A binder at this site on a Bacillales flavin oxidoreductase faces a mixed surface of strands and loops, where greasy and aromatic side chains lie among acidic ones and stretches of backbone. It has to cover the nonpolar parts without leaving polar groups buried and unpaired. All structures and outcomes here are model predictions, not experimental results.

The target sequence is: MVDDKSFRDVLGRWVTGVAVITTVWKDQVHGMTDNAVMSVSLKPPLILISIDEKASMLAKVRAANNFAVSILSSEQKALSQHFAGQRQSKETVDFDGFMGWPVIKNALAYIACKVHDARQAGDHVLFLGEVEHLWARSGRPLIFYQGRYHALQDMEDKK

The starting nanobody is: QVKLEESGGGLVQAGGSLRLSCAASERISGPLIMAWFRQAPGAEREFVAVIMLLTGNTYYADSVKGRFTISRDNAKVTVYLQMNNLKREDTAVYFCAVSTKVTRSRDPNAYSYWGQGTQVTVSS

This is the structural model for those sequences.
């Protein structure tokens, strides 16, 4: 049987960006840090997010039937830690609206979705989001590797 | 850079109807809520209605509940105020307002951007 520590250590070799998943529930904006975001389909345009069944965000995304993904820039480590419950930040987080979806102000990219489907997968629920709106800017991403935050660095040329 | 444009005001007889609209200008980031406020001559600006753009949830002042309906265009950042069974007390300048803060939605001080207003006059 694969133990949890080994699973996390091996999967940590798969470098990711960092995102905050947002939605509106009971007229409040809610967010959760997630790095389990995947491109799924072009026609229709689908992405996938994975939410732990113990996370309070699960019920909120189900009830809202919508969510947004804000891909974080290298300058937004503190926001990632806040929405992951790892670090206290200022009491108020500044959200923006993107076509009515709540998003993280100054993020690198936004993906606004309606829930297309949801499926239980062990101790997580996979949400397929059909993409309604997209936006991105230039900038450097926040990187996650082996349980730690990193900055993107270009490969050096020989010389 | 954000600009709000109201339209649809005018003169109407008591018992009549008007439909106001408010459109946000082009921008990458926009509001989470849009609201209507009104200001009668010599009075303070008062809350009329608000809509949460993502959910469509709406809230109304008691004085307009059942007569006014706020709605949104799902394809763009535009809201409407359908005003039915208009009364002389509804005479005011109507303002559209937007915010990215969802708390204190009835408080005009919670709103970041305002339109210039559109006059609604209800004659007897």
């Amino acid at each position: 049987m694969v133990d949890d520590k080994s699973f996390r250590d091996v999967l940590g070799r798969w470098v990711t960006g960092v995102a905050v998943i947002t939605t509106v529930w009971k007229d409040q904006v809610h967010g959760m840090t997630d790095n389990a975001v995947m491109s799924v389909s072009l026609k229709p345009p689908l992405i996938l997010i994975s939410i732990d069944e113990k996370a309070s965000m699960l019920a909120k995304v189900r009830a809202a039937n919508n969510f947004a993904v804000s891909i974080l820039s290298s300058e937004q480590k503190a926001l990632s830690q806040h929405f992951a419950g790892q670090r206290q930040s200022k009491e108020t987080v500044d959200f923006d609206g993107f076509m009515g979806w709540p998003v993280i102000k100054n993020a690198l990219a936004y993906i606004a979705c309606k829930v297309h489907d949801a499926r239980q997968a062990g101790d997580h629920v996979l949400f397929l989001g059909e993409v309604e709106h997209l936006w991105a800017r230039s900038g450097r991403p926040l990187i996650f590797y082996q349980g730690r935050y990193h900055a993107l660095q270009d490969m050096e040329d020989k010389k | 850079q954000v600009k709000l444009e109201e339209s649809g005001g005018g003169l109407v007889q008591a018992g009549g109807s008007l439909r106001l609209s408010c459109a946000a200008s082009e921008r990458i980031s926009g509001p989470l809520i849009m609201a209507w406020f009104r200001q009668a001559p010599g009075a303070e600006r008062e809350f009329v209605a608000v809509i949460m753009l993502l959910t469509g949830n709406t809230y109304y002042a008691d004085s307009v509940k059942g007569r006014f309906t706020i709605s949104r265009d799902n394809a763009k950042v535009t809201v409407y105020l359908q005003m039915n069974n208009l009364k002389r007390e509804d005479t005011a300048v109507y303002f559209c307002a937007v915010s990215t803060k969802v708390t204190r939605s009835r408080d005009p001080n919670a709103y970041s951007y305002w339109g210039q207003g559109t006059q609604v006059t209800v004659s007897s």

Residues are numbered sequentially along each chain, not by an antibody scheme. Every replacement is made in the binder, on the running best, which is initially the starting nanobody.

Q: Does I28R, in CDR1, reduce the predicted hold on the target?

A: No, the predicted hold becomes firmer, and this design becomes the running best. Both isoleucine and arginine rest against target Trp135, so the contacts alone do not explain the gain. A long, positively charged side chain may suit the electron-rich aromatic ring better.

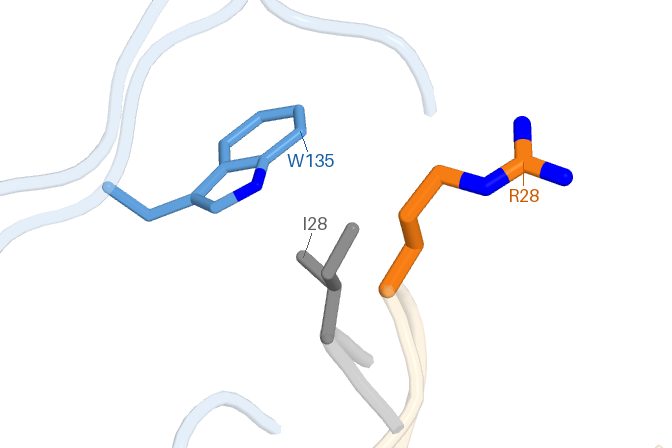
I28R beside target Trp135, with the old side chain gray, the new one orange and target residues blue. These views use one predicted model apiece and draw its polar contacts as dashes; a bond that most other predictions lack is treated as absent in the text.

Q: Relative to the running best, is the P31G design predicted to bind more tightly or more loosely?

A: More loosely, so proline stays. Either residue at this CDR1 position only grazes target Gly97 and Gly100. However, binder Leu32 loses contact with target Asp96, and binder Leu54 and Thr55 lose target Val24. Proline's rigidity probably helps position other residues.

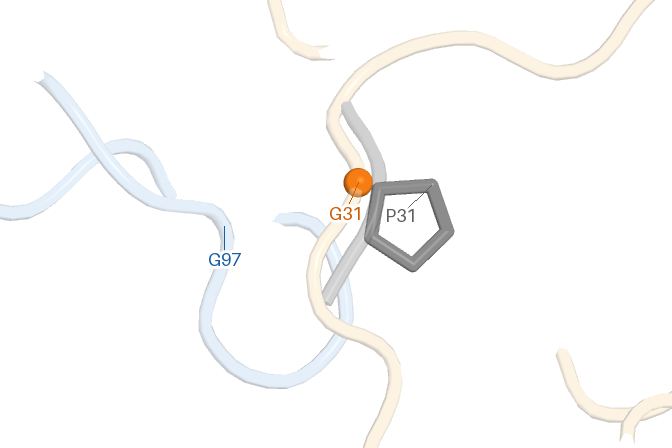
P31G with target Gly97.

Q: Could T100K, in CDR3, tighten the modelled hold?

A: Yes, the modelled hold is tighter, and the replacement is carried forward. Threonine only brushes target Phe95 and Gly97, whereas lysine lies against target Asp96 and forms a salt bridge with it. That charge pairing is a likely source of the gain. Binder Arg27 also picks up packing and a backbone hydrogen bond with target Met99.

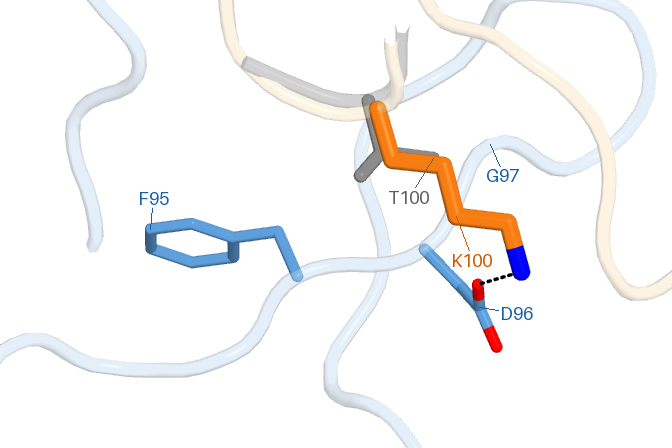
T100K with target Phe95, Asp96 and Gly97.

Q: Does L32G, in CDR1, leave predicted binding unchanged?

A: No, predicted binding falls steeply, and leucine is kept. Leucine covers target Gly97 and Pro102, while the glycine design cannot be placed reliably on the target. Removing the side chain presumably leaves this nonpolar patch unfilled.

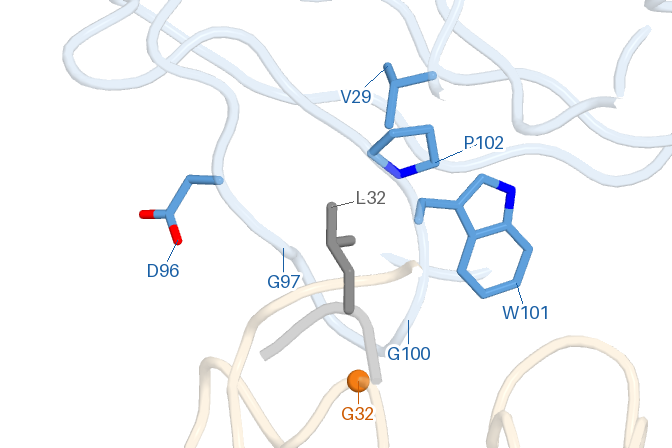
L32G with nearby target residues, including Gly97 and Pro102.

Q: Does L32V weaken the computed hold?

A: Yes, the computed hold is reduced, and leucine again stays. Valine still meets target Pro102 but no longer Gly97, and binder Leu54 slips off target Val24 and Pro102. Although nonpolar, valine seems too short to fill the same space.

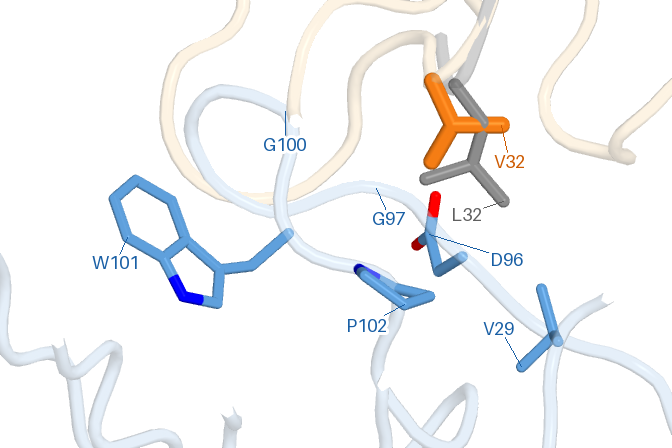
L32V with target Gly97, Pro102 and their neighbors.

Q: Is the N57E design, altered in CDR2, expected to be a tighter or a looser binder?

A: Neither; predicted affinity roughly matches the running best, which stands. Asparagine makes only marginal contact with target Asp27 here, and glutamate puts a like charge near it. Binder Tyr59 loses its hydrogen bond to that aspartate, while binder Val102 gains contact with target Val24. These changes may offset each other.

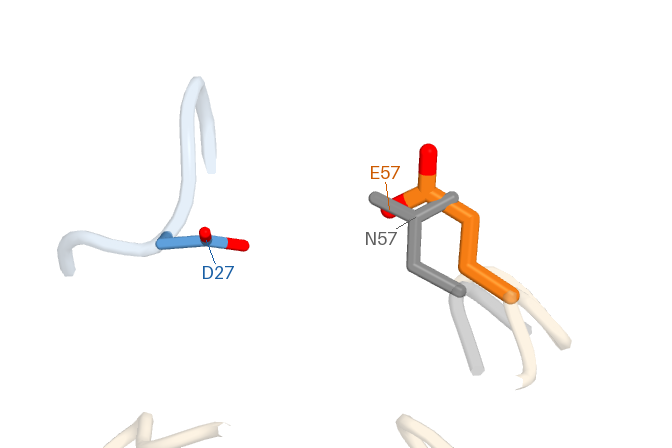
N57E with target Asp27.

Q: Could R27I, in CDR1, give a tighter predicted hold?

A: No, the predicted hold is looser, so arginine remains. Isoleucine preserves both the packing and the backbone hydrogen bond with target Met99, leaving no local explanation. Elsewhere, binder Arg104 loses its salt bridge to target Asp27, but this design cannot show that the loss is the cause.

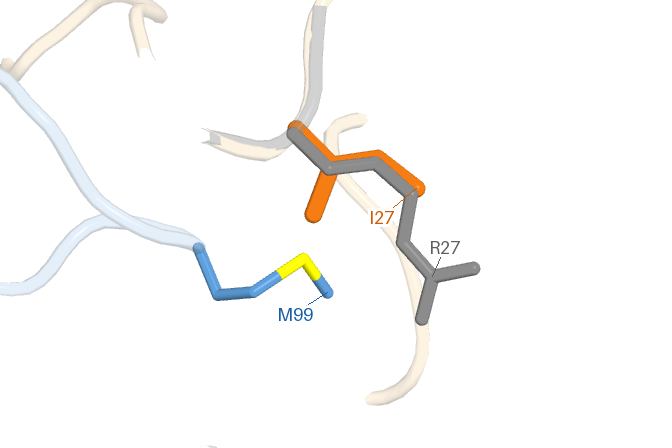
R27I with target Met99.

Q: Is modelled binding unchanged by R104Y, in CDR3?

A: Yes, modelled binding is essentially unchanged, and the replacement is not adopted. Arginine lies against target Asp27 and pairs with its charge, whereas tyrosine finds no stable partner. Binder Met52 gains contact with target Val24. The salt bridge appears dispensable, making it a doubtful explanation for the R27I result.

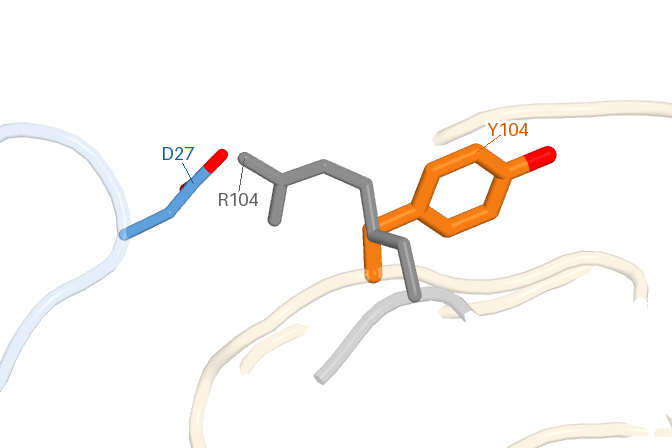
R104Y with target Asp27.

Q: Does V102I, in CDR3, loosen the predicted hold?

A: No, the predicted hold is about the same, and valine is retained. Valine touches target Asp27, and the larger isoleucine reaches target Val24 and Val29 as well. There seems to be room for the extra carbon, but little reward for it.

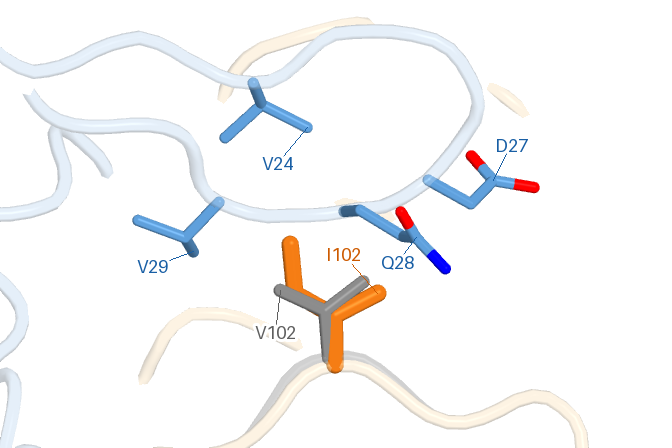
V102I with target Val24, Asp27, Gln28 and Val29.

Q: Compared with the running best, is R27N computed to bind more tightly or more loosely?

A: Neither; computed affinity is similar, and the running best stands. Asparagine has no lasting target contact, giving up arginine's packing and backbone hydrogen bond with target Met99. Since isoleucine keeps those contacts and fares worse, they evidently do not decide the outcome at this position.

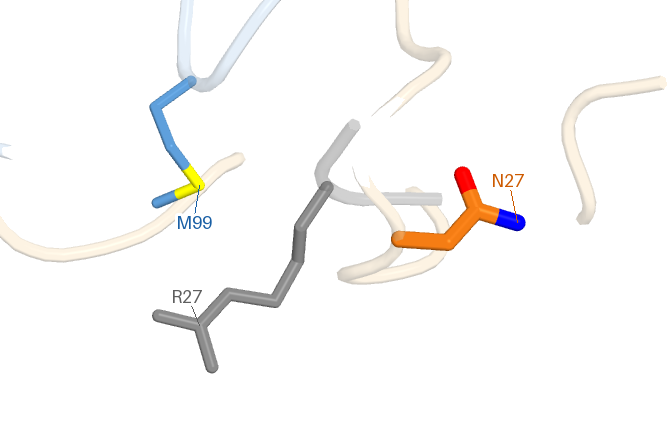
R27N with target Met99.

Q: Could S29G, in CDR1, strengthen the expected hold?

A: No, the expected hold is looser, and serine stays. Serine hydrogen-bonds to target Asp96, while glycine instead makes a backbone hydrogen bond with target Gly97. The new bond apparently does not make up for the old one, and glycine may also leave the loop too flexible.

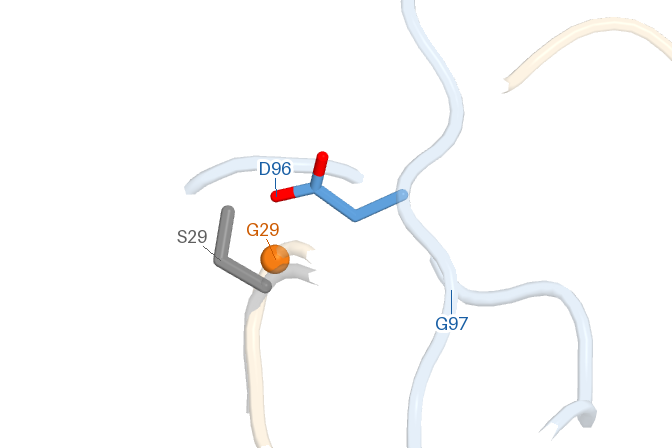
S29G with target Asp96 and Gly97.

Q: Does L54T, in CDR2, leave predicted binding as it is?

A: No, predicted binding goes down, so leucine is kept. Leucine nestles among target Val24, Asn66, Trp101 and Pro102. Threonine still packs against Val24 and Pro102, but loses Trp101 and makes hydrogen bonds to target Asn66 and Gly100. Binder Asn74 gains a hydrogen bond to the target Met99 backbone, and binder Lys100 comes near the like charge of target Lys105. Added hydrogen bonds seem a poor trade for nonpolar bulk here, though the repulsion may contribute.

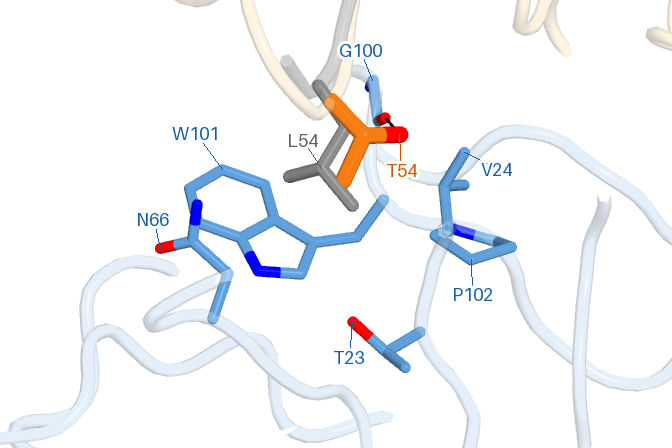
L54T with target residues including Val24, Asn66, Gly100, Trp101 and Pro102.

Q: Does S29P reduce the modelled hold?

A: Yes, the modelled hold is greatly reduced, and serine remains. No dependable binding arrangement emerges. Like glycine, proline lacks the hydroxyl to pair with target Asp96. It also removes a backbone NH and restricts the loop's shape, which may explain the larger penalty.

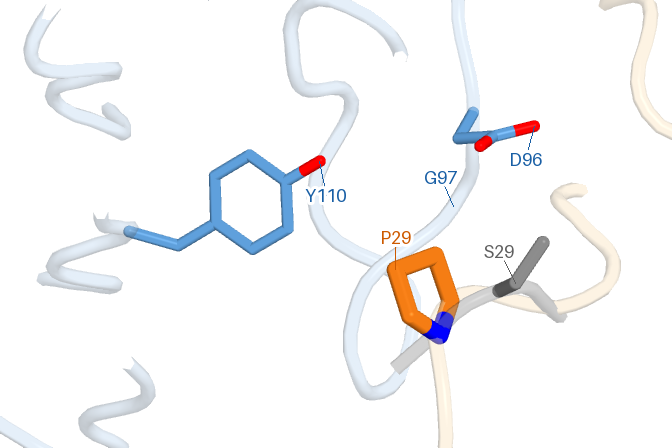
S29P with target Asp96, Gly97 and Tyr110.

Q: Is the R28G design predicted to be tighter or looser than the running best?

A: Looser, by prediction, so arginine stays. In the running best it lies against target Phe98 and Trp135, whereas glycine merely skims target Asp96, Gly97, Tyr110 and Trp135. Binder Glu26 takes up contacts with target Phe98 and Met99 as binder Arg27 lets go of Met99. Together with I28R, this suggests that the aromatic patch favors a long side chain.

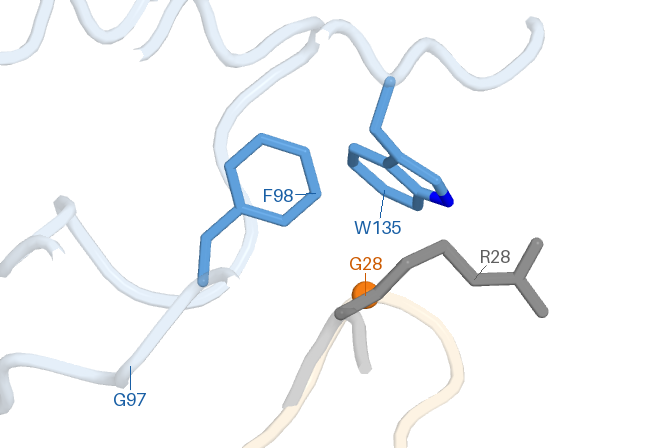
R28G with target Gly97, Phe98 and Trp135.

Q: Could G30L, in CDR1, tighten the computed hold?

A: No, the computed hold is far looser, and glycine is retained. Glycine forms a backbone-to-backbone hydrogen bond with target Gly97, while the leucine design has no trustworthy placement. Such a close approach probably leaves no room for a bulky side chain, or needs a backbone bend that glycine makes easily.

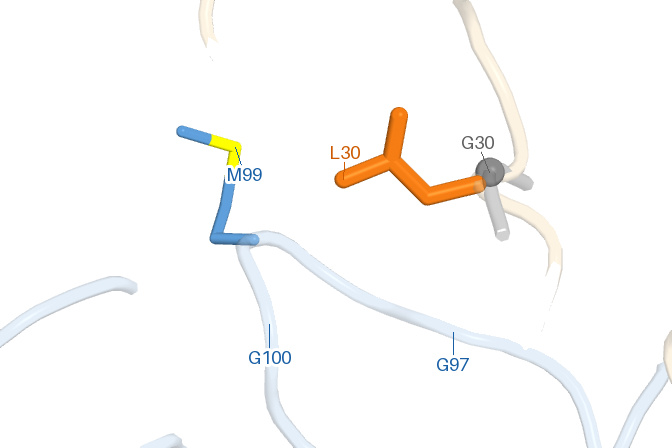
G30L with target Gly97, Met99 and Gly100.

Q: Does L53D, in CDR2, leave expected binding unchanged?

A: No, expected binding drops sharply, and leucine stays. Leucine rests on target Gly100, but with aspartate the complex cannot be modelled with confidence. Pressing a carboxylate against this uncharged loop residue would probably cost it water without supplying a partner.

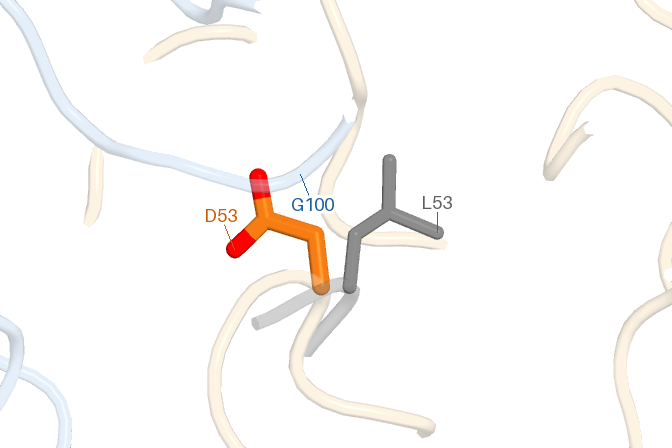
L53D with target Gly100.

Q: Does M52I, in CDR2, weaken the predicted hold?

A: No, the predicted hold becomes firmer, and this design becomes the running best. Methionine hardly reaches target Asp27, whereas isoleucine packs against it. The stiffer, branched side chain may seat more snugly, and the gain comes despite binder Leu54 losing contact with target Pro102.

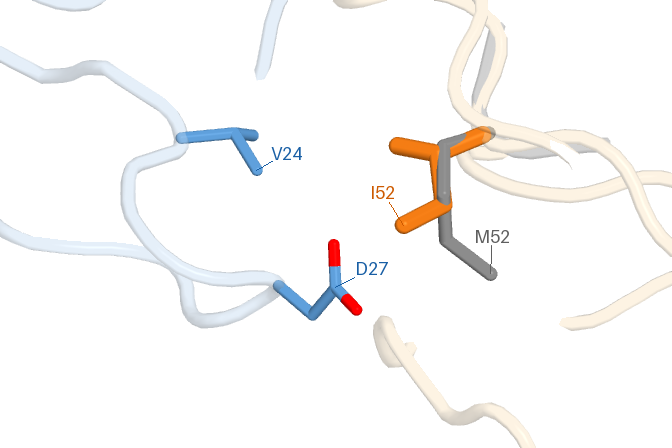
M52I with target Val24 and Asp27.

Q: Relative to the running best, is L32Q modelled as a tighter or a looser binder?

A: Much looser in the model, so leucine is kept. Glutamine maintains contact with target Pro102 but loses Gly97. It has ample length, so its polar amide is the likely difficulty. With the glycine and valine designs, this suggests a need for both size and nonpolar character.

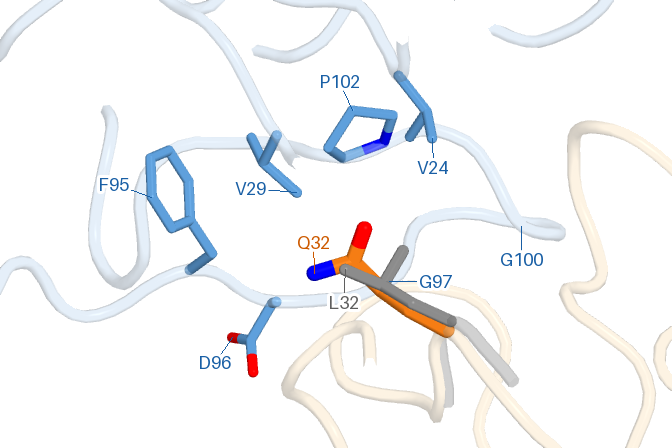
L32Q with surrounding target residues, including Gly97 and Pro102.

The best design overall is I28R+T100K+M52I, which has a confidently modelled interface and is predicted to bind far better than the starting nanobody.

Its sequence is: QVKLEESGGGLVQAGGSLRLSCAASERRSGPLIMAWFRQAPGAEREFVAVIILLTGNTYYADSVKGRFTISRDNAKVTVYLQMNNLKREDTAVYFCAVSKKVTRSRDPNAYSYWGQGTQVTVSS

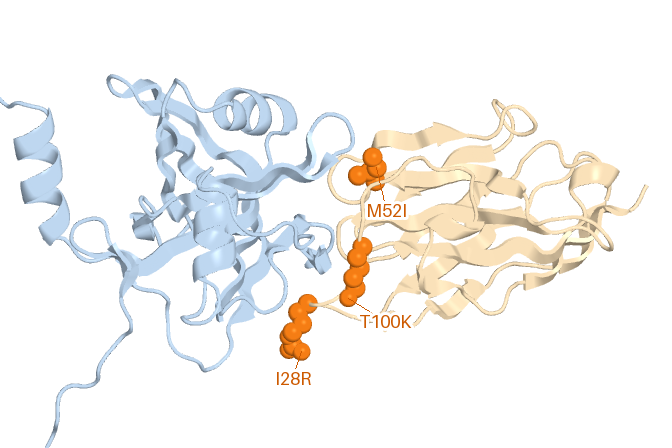
The whole final complex, with the target pale blue, the binder pale orange and the side chains that differ from the start as orange spheres.

The predictions favor a binder whose CDR1 fits closely along the target from Asp96 to Pro102. That means a long side chain, here Arg28, against target Phe98 and Trp135, Ser29 hydrogen-bonded to target Asp96, Gly30 against the target Gly97 backbone, a rigid Pro31, and nonpolar Leu32 over target Gly97 and Pro102. In CDR2 they favor nonpolar packing, with Ile52 against target Asp27, Leu53 on target Gly100, and Leu54 among target Val24, Asn66 and Trp101. In CDR3 they favor a positive Lys100 paired with target Asp96.

Binder positions 57, 102 and 104, near target Asp27, tolerate the replacements tried without predicted benefit, and position 27 accepts asparagine but not isoleucine. The predictions argue against glycine at binder positions 28, 29, 31 and 32, proline at 29, bulk at 30, and smaller or polar substitutes for the leucines at 32, 53 and 54.